# Substitutions in a minibinder against an Actinomycetes ABC system component

The target is the middle component of a three-component ABC system from Actinomycetes.

Target sequence: MASRLRRSDIRLTPTRSVVTTWTDRSPVVAAYLNPAFTAAVISEAAAGHQRDHVPMIWPLSYLVLPFVLHRPTREALPGNTRTHLSTWVRREPVLRAGFPYRAASLAQMTSEGLRFGVRHSMFRLHDGNILSGNITNNDVDPTLTQLLAAARLVGRWIAKSKEPSTVFALLGVGV

Starting binder sequence: GKEYTPQELQDFAQYAMKKIDAIEENGASLEVIRDLQKEVRAFAKEALKSKDPDIRDQASIDSFQLMGLLNELERKAQ

Computed backbone of the complex, before any changes:
């Protein structure tokens, strides 16, 4: 069971050679120290994905934090899922160029969030799919609400692409 | 209000985590747990006033983690 979640089982690599702008991002130390938050982000993305399509395969979860934790990328998300991912990629070449490196830099945090979420029953892994549970937390402030809503939107958005391999290719992430 | 640095946010989170760890190991009264919840909420309230959106994001994320742990401890103590 845990072999699908072993850190050694996934390698995120950029598919393009030069992107230096991601190194200017403000460090978000909280994501490293807060596996519960990461698990909540993954759960919300899985819930968004599941509503509009089949359940989210676990490798797609590695694409969520790079959208949610990078403020310029999060603020550039479309307000709904009518904008196809391919259109967004064409409209946001700078954000797309940096995305594979942000995904790679956040991969360990995503892995820790996956392990935490399964351990604490925030979601389940079944046959490679993340099956989201509802998360209840009475101490959610407006900032956290915005971050979790962005995660859910990303999940719905990814689900609109028919194949996970197409999503990885469009975002320049090698799996 | 005070304008927190990233290090000051981390120092508070570490302080709170040490107290949570002690409660998990040794147990604590409901009053002790609720006092720590008040400290976390007060810290978050002040940090969320920051003009720096990265500080606000970090404070919100830290508060979510800490309150989640403390709410579970409170439930077990009841």
């Amino acid at each position: 069971m845990a072999s699908r979640l072993r850190r050694s089982d996934i390698r995120l690599t950029p598919t393009r050679s030069v992107v230096t702008t991601w190194t200017d991002r403000s460090p978000v130390v909280a994501a490293y120290l807060n596996p519960a938050f990461t698990a909540a982000v993954i759960s919300e993305a899985a819930a968004g994905h599941q509503r509009d399509h089949v359940p989210m395969i676990w490798p797609l979860s590695y694409l969520v934090l790079p959208f949610v934790l990078h403020r310029p990328t999060r603020e550039a998300l479309p307000g709904n899922t009518r904008t196809h991912l391919s259109t967004w990629v064409r409209r946001e070449p700078v954000l797309r160029a940096g995305f594979p490196y942000r995904a790679a830099s956040l991969a360990q945090m995503t892995s820790e969030g996956l392990r935490f979420g399964v351990r604490h029953s925030m979601f389940r892994l079944h046959d490679g799919n993340i099956l989201s549970g509802n998360i209840t937390n009475n101490d959610v402030d407006p900032t956290l609400t915005q971050l979790l809503a962005a995660a859910r939107l990303v999940g719905r958005w990814i689900a609109k692409s028919k194949e996970p391999s197409t999503v990885f290719a469009l975002l320049g992430v090698g799996v | 209000g005070k304008e927190y640095t990233p290090q000051e946010l981390q120092d508070f989170a570490q302080y709170a985590m040490k107290k949570i760890d002690a409660i998990e190991e040794n147990g604590a009264s409901l009053e002790v747990i609720r006092d720590l919840q008040k400290e976390v909420r007060a810290f978050a309230k002040e940090a969320l006033k920051s003009k720096d959106p990265d500080i606000r994001d970090q404070a919100s994320i830290d508060s979510f983690q800490l309150m989640g742990l403390l709410n579970e401890l409170e439930r077990k103590a009841q």

All structures and binding changes here are computed predictions, not measurements.

## Design 1: I61F

I61F, in the binder's third helix, reduces predicted binding. The original Ile61 rests against target Asn34, Phe37 and Leu147, and a rigid aromatic ring may be too bulky for that space. This is only an inference, since the variant cannot be placed reliably on the target.

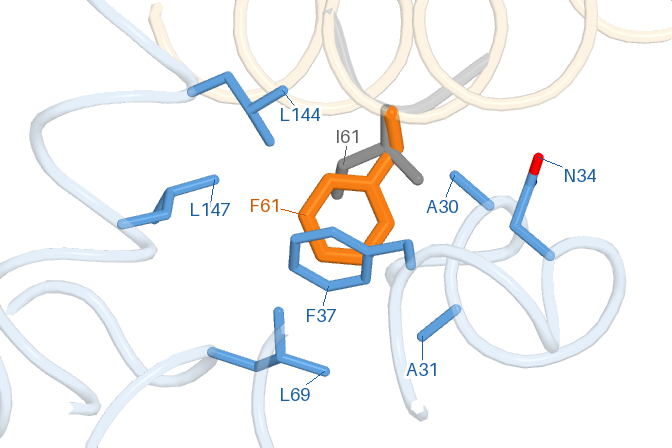
I61F overlaid on the earlier pose, with the old side chain gray, the new one orange, and target residues including Asn34, Phe37 and Leu147 blue. Throughout, dashed lines are the polar contacts of just the one model drawn; some don't hold up in repeat predictions, and the text doesn't count them.

## Design 2: R41M

The second-helix substitution R41M is predicted to be harmful. Binder Arg41 forms a salt bridge with target Asp139, which neutral methionine cannot keep. That loss is a plausible cause, though the variant's binding geometry is uncertain.

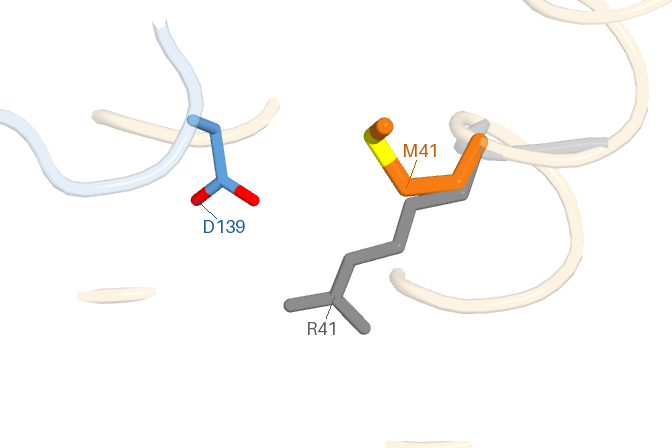
R41M overlaid on the earlier pose, beside target Asp139.

## Design 3: Q10L

With Q10L in the first helix, the binder underperforms in silico, so the starting sequence remains the running best. Binder Gln10 lies against target Leu33, seemingly a good partner for another leucine, yet no dependable complex emerges. The position may prefer a polar side chain.

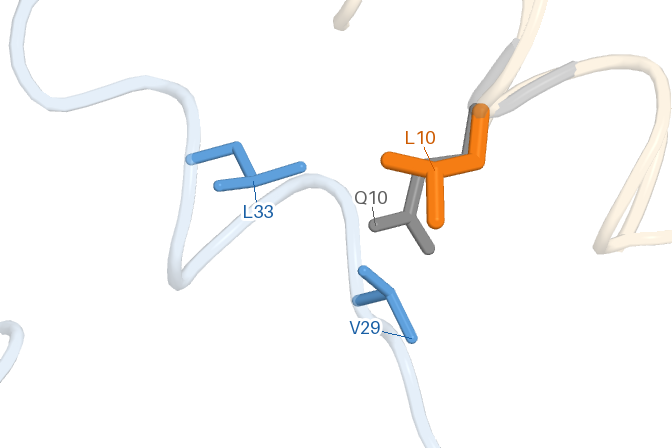
Q10L overlaid on the earlier pose, with target Val29 and Leu33.

## Design 4: Q10E/Q65N

Pairing Q10E in the first helix with Q65N in the third improves predicted binding, and this design becomes the running best. Binder residue 10 leaves target Leu33 and, as glutamate, forms a salt bridge with Arg25, hydrogen-bonds to Ser26 and touches Val29. Binder Gln65 leans on target Asn34 and Ala36 and hydrogen-bonds to the Ala36 backbone, while the shorter Asn65 bonds to the backbone of Phe37 as well.

The binder also repositions, bringing its Met17 onto target Tyr32 and Leu33 and its Asp62 into a salt bridge with target Arg25. Charge pairing and a better-fitting amide could each contribute, but neither substitution is tested alone.

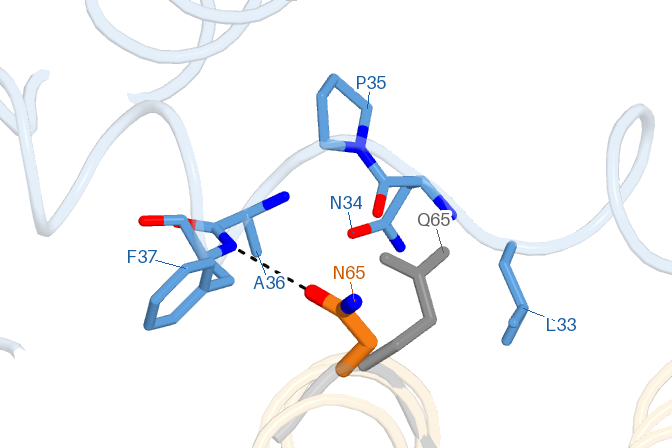
Q65N with the old binder overlaid on the new pose, near target Asn34, Ala36 and Phe37.

## Design 5: F64L

F64L, in the third helix, is expected to hurt badly. Binder Phe64 covers a hydrophobic patch of target Ala36, Phe37, Ala40 and Leu144. With leucine there is no trustworthy placement, which suggests that hydrophobicity alone is insufficient and the ring's size and shape matter.

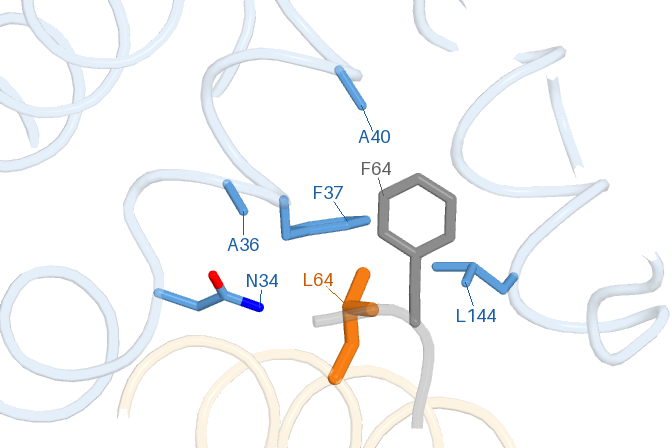
F64L among target Ala36, Phe37, Ala40 and Leu144.

## Design 6: P53E/N65M

Predicted binding is greatly reduced by P53E/N65M, both in the third helix. In the running best, Pro53 sits against target Arg71 and hydrogen-bonds to it through its own backbone, while binder Asn65 engages the target backbone at Ala36 and Phe37. Methionine lacks the amide for that job, and losing proline may alter the start of the helix. The variant has no clear binding mode, and either change could be responsible.

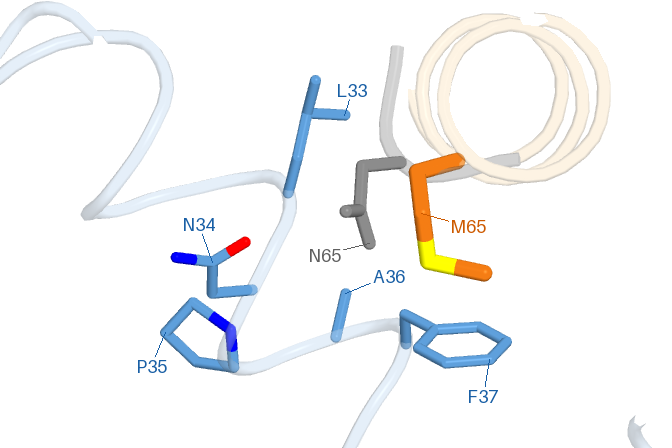
N65M beside the target stretch from Leu33 to Phe37.

## Design 7: G68F

G68F, farther along the third helix, greatly improves predicted binding and joins the running best. Binder Gly68 makes no consistent contact, whereas Phe68 reaches target Ala36, Phe116, His120, Met122 and Asn137. The ring probably buries a largely hydrophobic, partly aromatic surface that glycine leaves uncovered. Replacing glycine may also steady the helix.

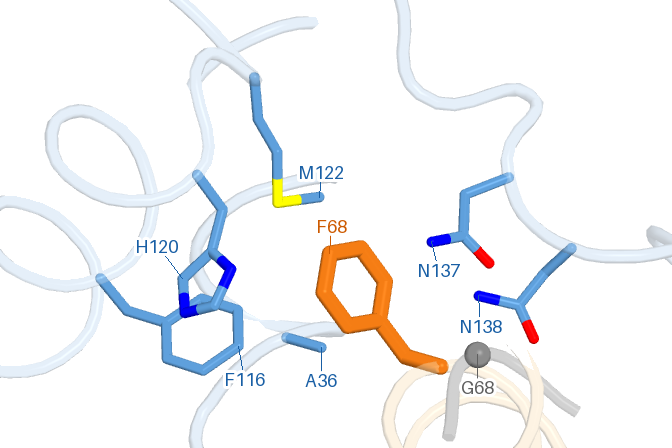
G68F with target Ala36, Phe116, His120 and Met122.

## Design 8: F68Q

Changing the same position again with F68Q is predicted to be very harmful. Of the phenylalanine's partners, binder Gln68 keeps only target Ala36. Glutamine suits a helix well, so the advantage of Phe68 likely comes mainly from its packing around target Phe116, His120 and Met122.

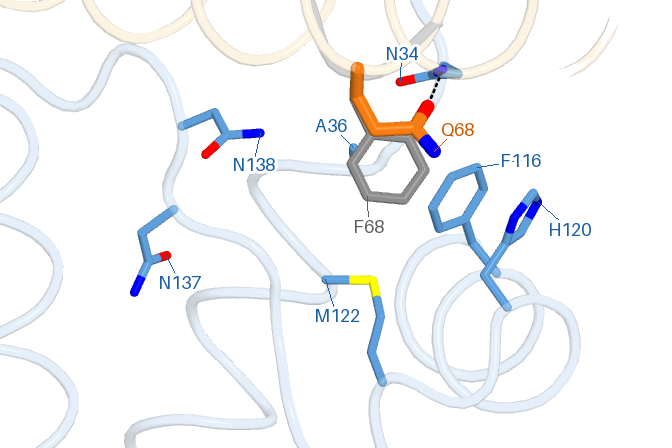
F68Q with target Ala36, Phe116, His120 and Met122.

## Design 9: F64D/E72N

The third-helix pair F64D/E72N underperforms by a wide margin in silico. It removes the binder's Phe64 ring from the patch around target Phe37 and Leu144, along with binder Glu72, which hydrogen-bonds to target His120. No credible complex results. Burying aspartate in a nonpolar site should be costly, in keeping with F64L, although E72N may add to the damage.

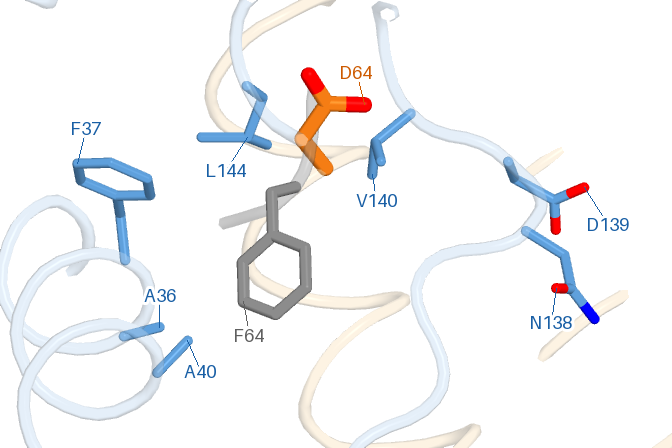
F64D near target Ala36, Phe37, Ala40 and Leu144.

## Design 10: R41H

R41H, in the second helix, leaves predicted binding essentially unchanged and is not kept. Neither arginine nor histidine has a stable target partner here, though the binder shifts and its Glu10 loses a hydrogen bond to the target Ser26 backbone. The salt bridge to target Asp139 is already absent in the running best, which may explain the contrast with R41M. A position's importance can change as the rest of a design changes.

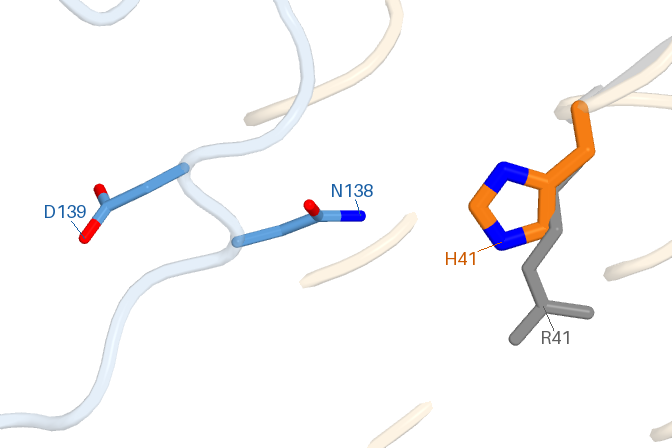
R41H with target Asn138 and Asp139.

## Design 11: L48Y/N65W

L48Y/N65W, spanning the second and third helices, is expected to hurt severely. Binder Tyr48 keeps the leucine's contact with target Asp141 and adds a hydrogen bond to it. Binder Trp65, however, merely rests on target Asn34, giving up the backbone bonds to Ala36 and Phe37.

As the binder moves, its Ile61 gains target Asn34, but its Met17 loses target Tyr32 and its Glu10 loses the target Ser26 backbone. The bulky tryptophan is the likelier culprit, though it is not isolated.

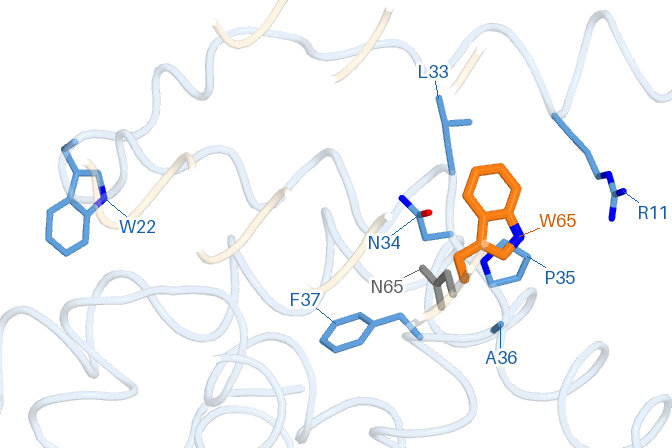
N65W with target Trp22, Asn34, Ala36 and Phe37.

## Design 12: A28G/D57E

Combining A28G in a loop with D57E in the third helix is predicted to be harmless but no improvement, so neither is carried forward. Binder residue 28 has no lasting target contact in either form. Binder Glu57 preserves the aspartate's salt bridges to target Arg71 and Arg74 and also touches Thr143, while binder Glu10 loses its bond to the target Ser26 backbone. Charge seems to matter more than length at position 57.

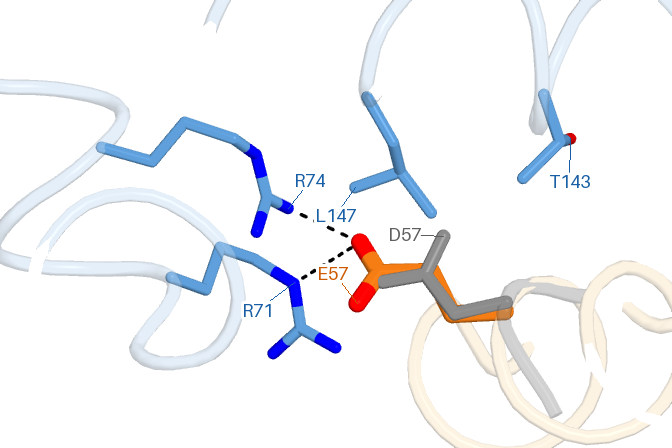
D57E with target Arg71, Arg74 and Thr143.

## Design 13: D54T/N65Y

D54T/N65Y, both in the third helix, sharply reduces predicted binding. Binder Asp54 forms a salt bridge with target Arg71, whereas threonine only grazes Arg71 and Pro27. Binder Tyr65 spreads over target Arg7, Asn34, Pro35, Ala36 and Phe116 but lacks the asparagine's bonds to the backbone.

The displaced binder gains contact between its Ile61 and target Asn34, while its Glu10, Met17 and Asp62 lose their respective links to the target's Ser26 backbone, Tyr32 and Arg25. Broader packing apparently cannot make up for these losses, though the blame cannot be divided between the substitutions.

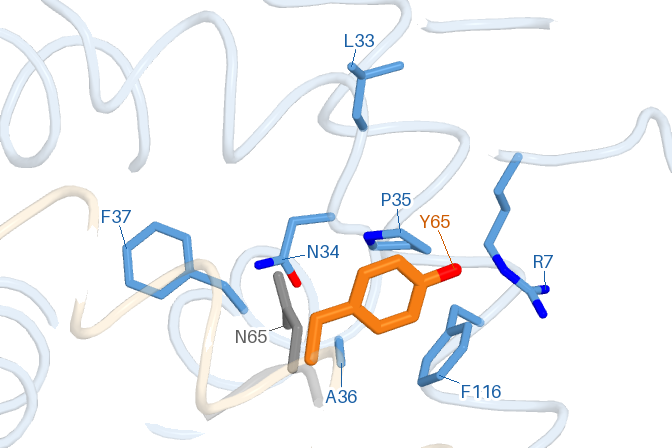
N65Y with target Arg7, Asn34, Pro35, Ala36 and Phe116.

## Design 14: L66Q

With L66Q in the third helix, the design outperforms the running best in silico and replaces it. Binder Leu66 touches target Leu33, while Gln66 has no persistent partner, so its own contacts do not explain the gain. The benefit may be indirect: the binder settles differently, with its Gln14 on target Leu33, its Asp21 hydrogen-bonded to target Tyr32 and its Ile61 against target Asn34. Binder Glu10 gives up its bond to the target Ser26 backbone.

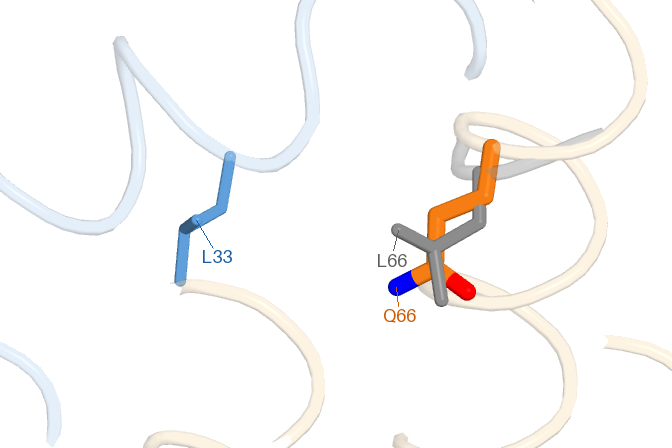
L66Q beside target Leu33.

## Design 15: D57N/I61L

The conservative third-helix substitutions D57N/I61L are predicted to be harmful. Neutral binder Asn57 touches target Trp22 and Thr143 instead of pairing with Arg71 and Arg74. Binder Leu61 retains target Phe37, trades Leu147 for Trp22 and meets Asn34 through a backbone hydrogen bond.

Other contacts form at target Trp22 and Thr23, but binder Pro53 leaves target Arg71 and binder Asn65 loses the target Phe37 backbone. The missing charge is a reasonable explanation, although altered branching at position 61 may also count.

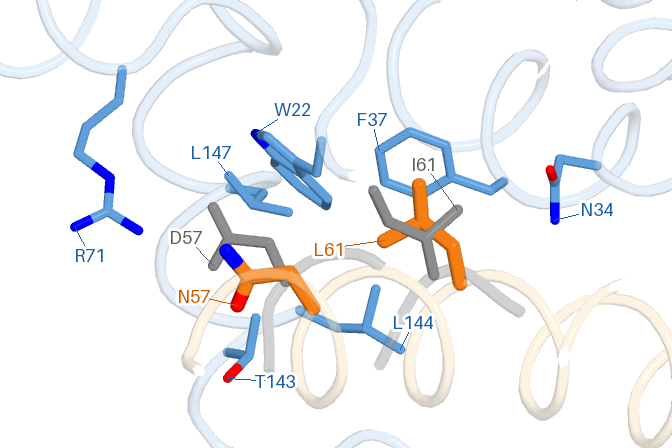
D57N and I61L with target Trp22, Phe37, Arg71 and Thr143.

## Design 16: R56E/Q58E

Predicted binding is about the same with R56E/Q58E, early in the third helix, and the running best stands. Binder Arg56 only brushes target Thr143, whereas glutamate hydrogen-bonds to it. Binder Glu58 adds a salt bridge to the glutamine's contact with target Arg25. Nearby, binder Ile61 gains target Trp22, and binder Phe64 exchanges target Val140 for Asn138. The new polar interactions may barely repay the cost of shedding water.

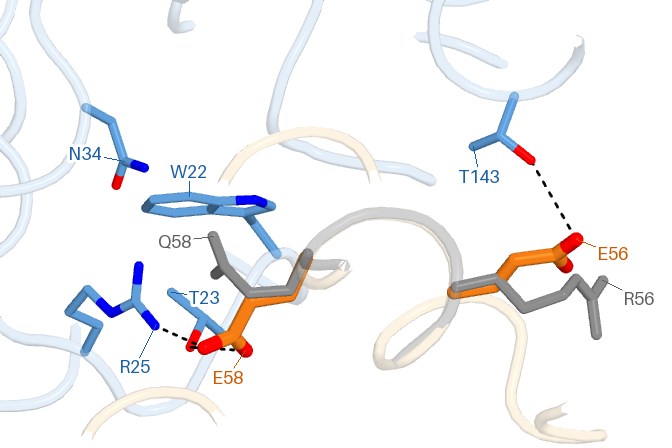
R56E and Q58E with target Arg25 and Thr143.

## Design 17: M17Q

M17Q, in the first helix, is expected to make little difference and is not adopted. Binder Gln17 lies against target Tyr32 and Leu33 just as methionine does, suggesting that a flexible side chain of similar length is enough.

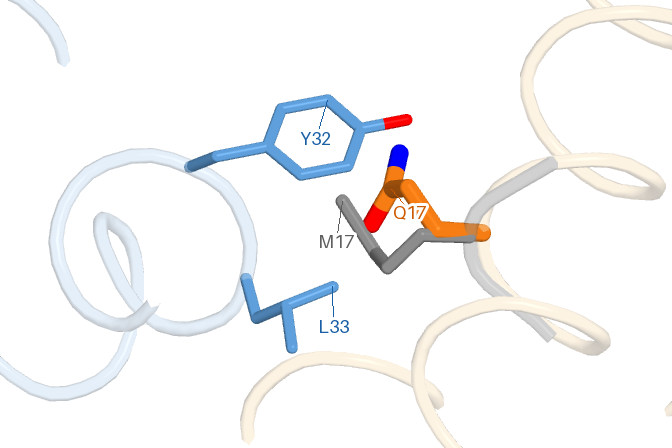
M17Q with target Tyr32 and Leu33.

## The overall best and what this target wants

The best is design 14, which carries Q10E/Q65N/L66Q/G68F. Its interface is confidently modelled, and its predicted binding is greatly improved over the start.

Final binder sequence: GKEYTPQELEDFAQYAMKKIDAIEENGASLEVIRDLQKEVRAFAKEALKSKDPDIRDQASIDSFNQMFLLNELERKAQ

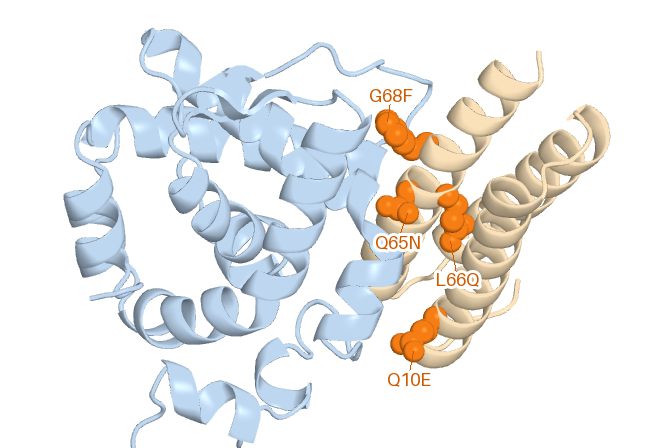
The final complex, with the target pale blue, the binder pale orange and side chains that differ from the start as orange spheres.

The predictions favor a third helix presenting phenylalanines at positions 64 and 68. The first covers target Ala36, Phe37, Ala40 and Leu144, and the second reaches target Phe116, His120 and Met122. Between them, a small amide at binder position 65 suits the target backbone around Ala36 and Phe37, and isoleucine at binder position 61 fits beside target Phe37 and Leu147.

Around this core, the predictions favor acidic side chains: binder positions 54 and 57 face target Arg71, with 57 also reaching Arg74, and binder positions 10 and 62 face target Arg25. Support for these charges and for Asn65 comes from modelled contacts and paired substitutions, so it is less direct. Glutamine is preferred to leucine at binder position 66, perhaps because it lets the first helix settle against target Tyr32 and Leu33.

The changes to avoid, by these predictions, are smaller or polar replacements for either phenylalanine and an aromatic ring at position 61, and probably also bulk at 65 or loss of charge at 54 and 57.